# Side-chain swaps in a minibinder against RhmA

The target is 2-keto-3-deoxy-L-rhamnonate aldolase RhmA, from Bacillota.

Target sequence: MYDLSFSETSSVPAMKNELKEKSLSGSKTLGTFLEMGGAGTVECLSRGGFDYLIIDTEHGPFSVETAADCIRVAEYGGITPLVRICEITRSSVLRMLDVGAKGLVVPNIHTVDQVKELVRLAKFAPLGQRGFCPTRVSCWGEDSWAADANSYTKRCNYETLILPQCETAQAYENIDEILAVEGVDGIFVGPCDLSIALGVPFEFDSPKLKDAILHILDACKRANKLSFIFAGSPEAAREWFSLGFDSVTYSLDASIFVKACRKAVSECKNL

Starting binder sequence: SSPAEEARLAQPPTEEELEEHIQMAMRDYGMSRDDAEAMVNFTARQSKTLRRFPSNLEQILDYYTMTGDRERLFALLRQ

All structures and binding effects described here are computed predictions rather than measurements.

## Met31 to Ile, Gln46 to Asn, Arg72 to Lys and Leu73 to Met

Problem: Describe the change in predicted affinity when the starting binder takes these four swaps together.

Solution: Predicted affinity holds about steady. Binder positions 46 and 73 still rest against target Glu203 and Phe202, respectively. Position 31 has no lasting contact either way, and position 72 gives up a faint touch on target Ile196. Elsewhere, binder Ser55, Gln59 and Asp62 lose contacts, so opposing effects may be cancelling. The starting design remains the parent, the best design so far.

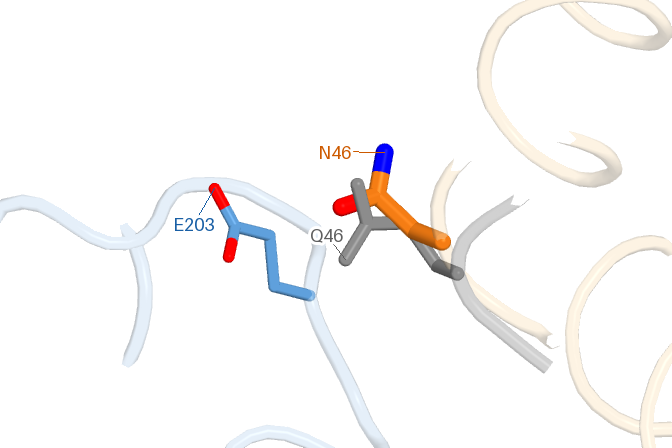
Binder Gln46 to Asn beside target Glu203, with the old side chain gray, the new one orange and the target blue. In every panel, a dashed line is a polar contact in that particular model; the text follows the consensus of the predictions, so the two can differ.

## His21 to Phe

Problem: In your opinion, does His21 to Phe push the binder's predicted affinity up or down?

Solution: Down. Neither residue at this site in binder helix 2 keeps in contact with the target, yet binder Asp62 loses its packing against target Gly232 and its hydrogen bond to target Ser251. The effect may be indirect, as local contacts do not explain it. The parent keeps His21.

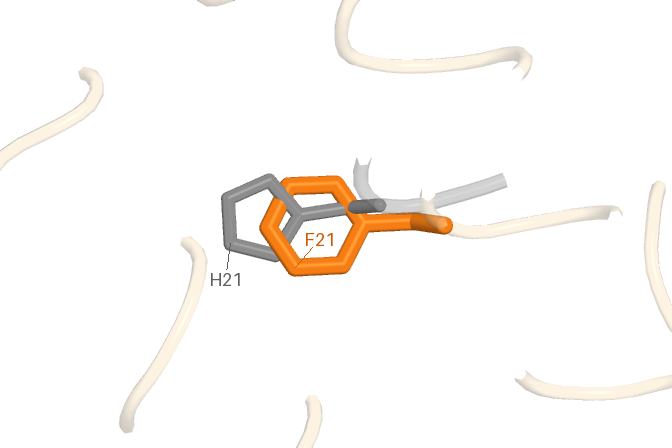
Binder His21 to Phe, with no target residue near enough to draw.

## Gln46 to Asn

Problem: Would Gln46 to Asn alone disrupt predicted binding to the target?

Solution: No, it is predicted to enhance binding, and this variant becomes the parent. The amide side chain in binder helix 3 shortens by one carbon and still lies against target Glu203, so the contacts leave the gain unexplained. Its three earlier companion swaps apparently offset the benefit as a group.

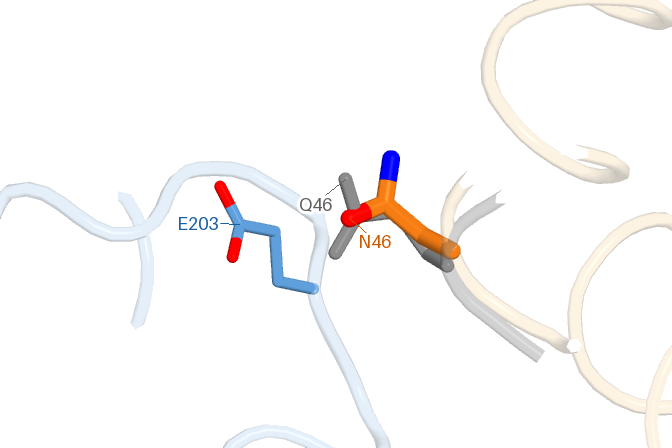
Binder Gln46 to Asn next to target Glu203.

## Arg51 to Lys

Problem: In which direction does computed affinity move with Arg51 to Lys in the binder?

Solution: It stays roughly put. Arg51, in binder helix 4, only grazes target Glu235, and lysine finds no lasting partner. Binder Asp62 also slips off target Phe230. Keeping the positive charge at so marginal a contact plausibly changes little. The parent retains arginine.

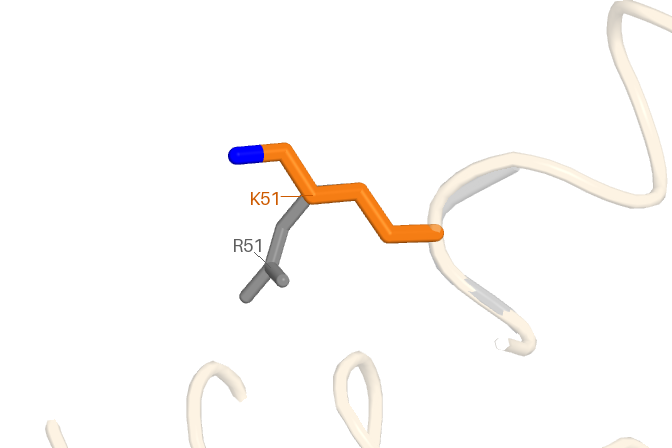
Binder Arg51 to Lys, with no target residue within drawing range.

## Tyr63 to Phe

Problem: Describe how predicted affinity responds to Tyr63 to Phe in the binder.

Solution: Predicted affinity rises, and the swap is carried forward. Both rings reach from binder helix 4 to target Cys192 and Phe202. Removing the hydroxyl may lower the cost of burying a polar group while preserving aromatic packing. The gain comes even though binder Asp28 loses a salt bridge to target Arg262 and binder Asp62 loses contact with target Phe230.

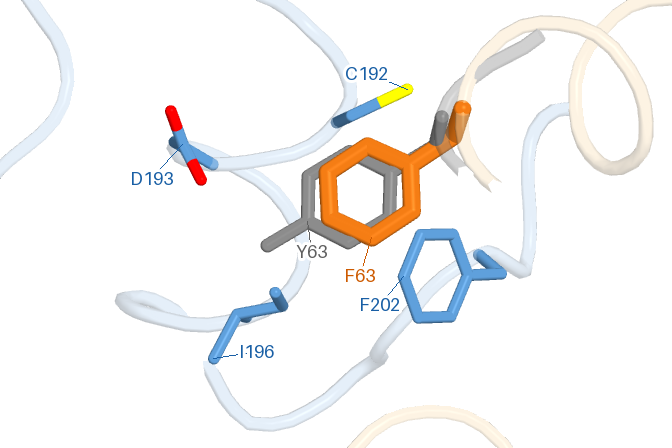
Binder Tyr63 to Phe among target Cys192, Asp193, Ile196 and Phe202.

## Leu76 to Lys

Problem: Do you think Leu76 to Lys sends the binder's modelled affinity up or down?

Solution: Far down. Leu76, in binder helix 5, covers a hydrophobic patch formed by target Ile196, Pro201 and Phe202. Lysine keeps the latter two contacts but loses Ile196, and probably pays to bring its charge against a nonpolar surface. New contacts from binder Asp28 and Glu58 to target Arg262 and Lys259 do not compensate. Leucine stays.

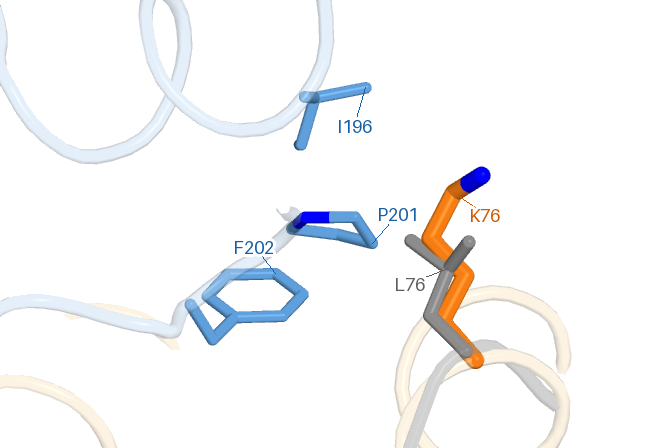
Binder Leu76 to Lys by target Ile196, Pro201 and Phe202.

## Asn46 to Lys, Arg51 to Asn, Phe63 to Ile and Leu73 to Met

Problem: Would these four binder swaps be expected to disrupt binding?

Solution: Yes, predicted binding is severely disrupted. In the parent, Asn46 meets target Glu203, Phe63 meets target Cys192 and Phe202, and Leu73 also meets that phenylalanine. The variant cannot be placed reliably on the target, so its contacts are unknown. Losing the ring at binder position 63 may contribute, but no single swap can be blamed. None is kept.

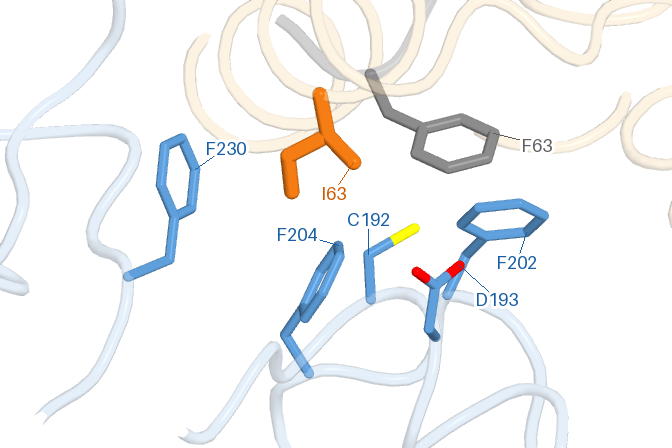
Binder Phe63 to Ile with target Cys192, Asp193, Phe202, Phe204 and Phe230.

## Asp62 to Thr

Problem: Which way does predicted affinity move with Asp62 to Thr in the binder?

Solution: Upward. Asp62, in binder helix 4, lies against target Gly232 and hydrogen-bonds to target Ser251. Threonine bonds to the backbone of Gly232 instead and adds packing against target Phe230, while binder Gln59 gains contact with target Ala236. A neutral side chain with both a hydroxyl and a methyl probably suits this partly nonpolar spot better than a carboxylate. The variant becomes the parent.

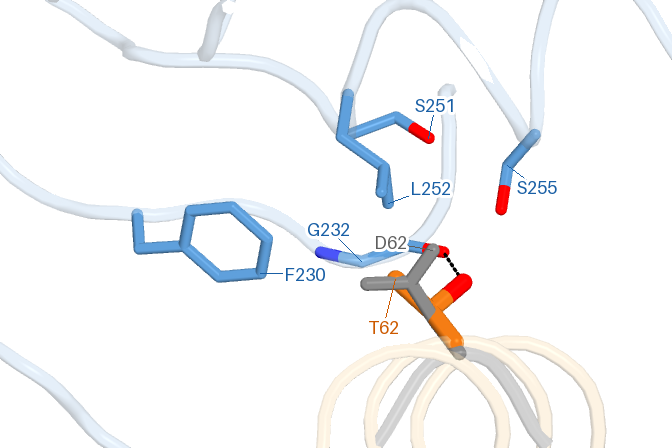
Binder Asp62 to Thr near target Phe230, Gly232, Ser251, Leu252 and Ser255.

## Arg70 to His

Problem: Describe the effect of Arg70 to His on the binder's predicted affinity.

Solution: Predicted affinity is essentially unchanged. This site in binder helix 5 has no persistent target contact with either residue, which may be why the change in size and charge is tolerated. The parent stands.

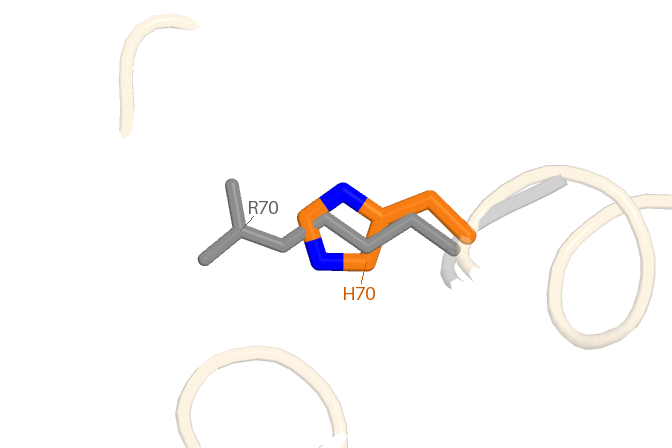
Binder Arg70 to His, with no target residue close enough to show.

## Leu77 to Asn

Problem: What is your view: does Leu77 to Asn push the binder's computed affinity up or down?

Solution: Down, by a large margin. Leu77, in binder helix 5, presses against target Phe202, whereas asparagine holds no steady contact. A polar amide is likely a poor substitute for leucine's hydrocarbon surface against that ring. The swap is dropped.

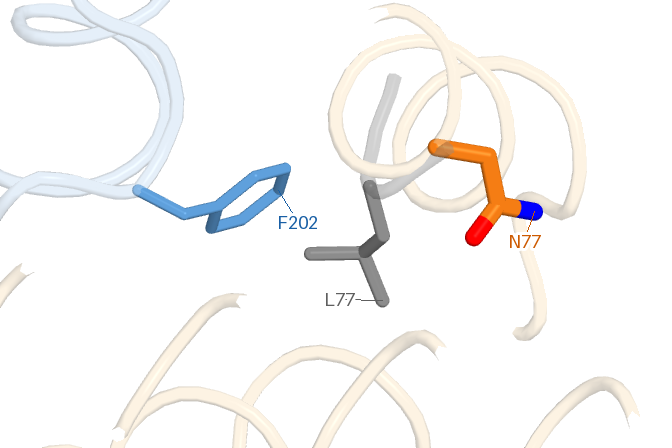
Binder Leu77 to Asn beside target Phe202.

## Leu77 to Trp

Problem: Would Leu77 to Trp in the binder disrupt modelled binding?

Solution: Yes, modelled binding suffers greatly. Tryptophan still reaches target Phe202, but binder Leu76 loses target Ile196 and binder Met66 loses target Phe230. The bulky ring may shift the surrounding packing. Together with the asparagine result, this suggests that the position needs both nonpolar character and moderate size. The parent keeps leucine.

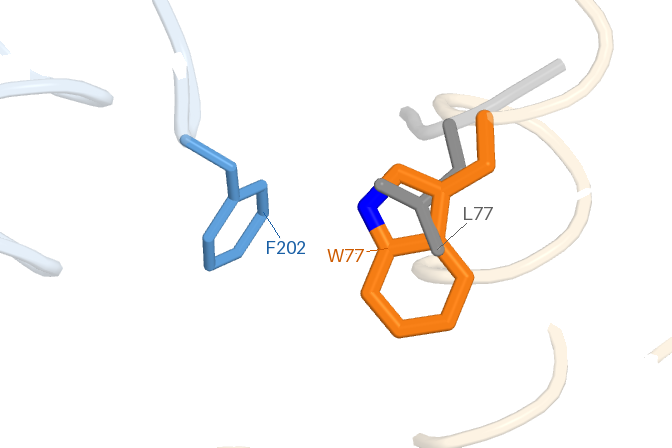
Binder Leu77 to Trp beside target Phe202.

## Ala38 to Val, Pro54 to Lys, Phe63 to Tyr and Arg70 to His

Problem: Where does predicted affinity go with these four binder swaps together?

Solution: Upward, and all four enter the parent. Binder positions 38, 54 and 70, in helices 3, 4 and 5, have no stable target contacts before or after. Tyr63 keeps the ring against target Cys192 and Phe202. Binder Arg51 now settles against target Glu235, and binder Glu58 no longer sits close to that like charge, which may relieve repulsion.

Earlier, phenylalanine outperformed tyrosine at position 63, and His70 alone made little difference. Val38 and Lys54 are therefore candidates, perhaps acting through the binder's fold, but neither is tested alone.

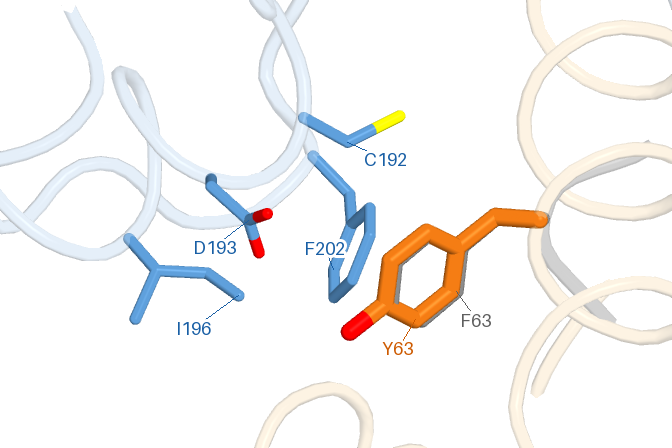
Binder Phe63 to Tyr among target Cys192, Asp193, Ile196 and Phe202.

## Ser47 to Met, Ser55 to Thr, Glu58 to Asp and Tyr63 to Met

Problem: Describe the change in predicted affinity resulting from this set of binder swaps.

Solution: Predicted affinity falls sharply. Binder loop position 47 only brushes target Asp205 either way. In binder helix 4, Thr55 lacks serine's hydrogen bond to target Ser233, the shorter Asp58 loses the salt bridge to target Lys259, and Met63 keeps target Cys192 but loses target Phe202. Binder Asn46, Arg51 and Gln59 shed contacts too. These losses probably add up, though their shares cannot be separated. The parent is unchanged.

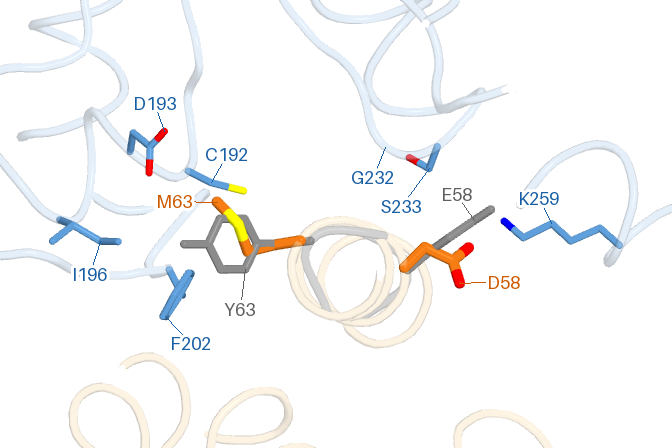
Binder Glu58 to Asp and Tyr63 to Met, with target residues including Cys192, Phe202, Ser233 and Lys259.

## Asn56 to Trp

Problem: Would you say Asn56 to Trp moves the binder's expected affinity up or down?

Solution: Down. Asn56, in binder helix 4, rests on target Phe204 and hydrogen-bonds to target Asp205. Tryptophan spreads along the target loop from Phe202 to Asp205 and bonds to the Phe202 backbone, while binder Tyr63 gains a hydrogen bond to target Asp193. However, the bond to Asp205 disappears, binder Asn46 leaves target Glu203, and binder Thr65 loses its bond to target Ser255. The broader contact seems not to repay what it displaces, and asparagine stays.

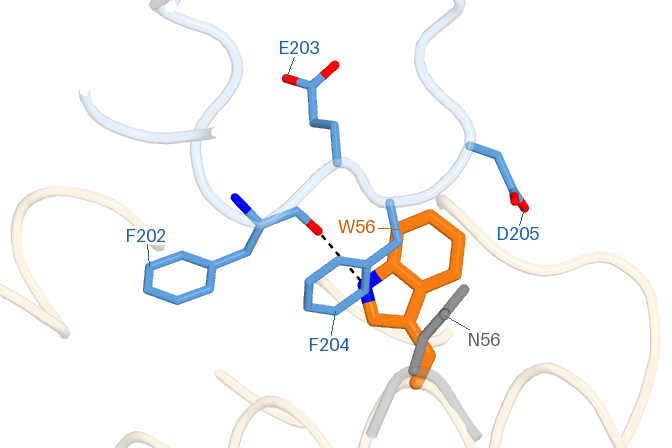
Binder Asn56 to Trp along target Phe202, Glu203, Phe204 and Asp205.

## The resulting design

The best design carries Ala38 to Val, Gln46 to Asn, Pro54 to Lys, Asp62 to Thr and Arg70 to His. It is predicted to bind far better than the start, with a confidently modelled interface.

Final binder sequence: SSPAEEARLAQPPTEEELEEHIQMAMRDYGMSRDDAEVMVNFTARNSKTLRRFKSNLEQILTYYTMTGDHERLFALLRQ

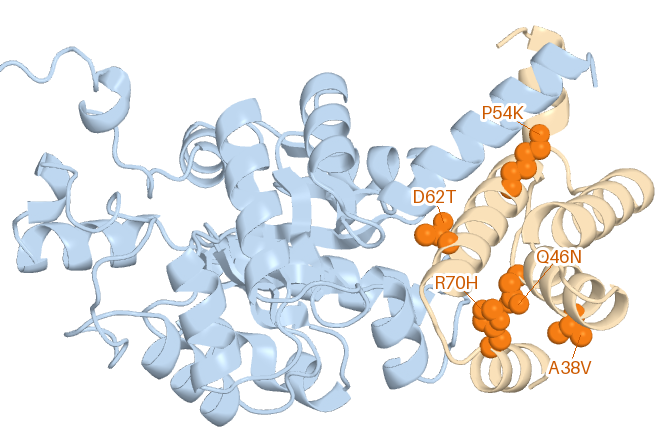
The whole final complex, with the target pale blue, the binder pale orange and side chains that differ from the start as orange spheres.

## What this target wants from a binder

The predictions favor a fitted hydrophobic cluster around the target's loop residue Phe202, supplied by binder Phe42, Ile60, Tyr63, Leu73, Leu76 and Leu77. Leucine is the best residue tried at 76 and 77. Position 63 appears to want an aromatic ring, with phenylalanine preferred in the only direct comparison.

Beside that cluster, they favor binder Thr62 against target Phe230 and Gly232, and compact amides at binder positions 46 and 56 against target Glu203 and Asp205. The best design also keeps the hydrogen bond from binder Ser55 to target Ser233 and the salt bridge from binder Glu58 to target Lys259, though neither is tested separately.

In the binder, the predictions argue against lysine at 76, a polar or oversized residue at 77, tryptophan at 56 and, away from the interface, phenylalanine at 21. They favor side chains that fit their own site while leaving neighboring packing in place.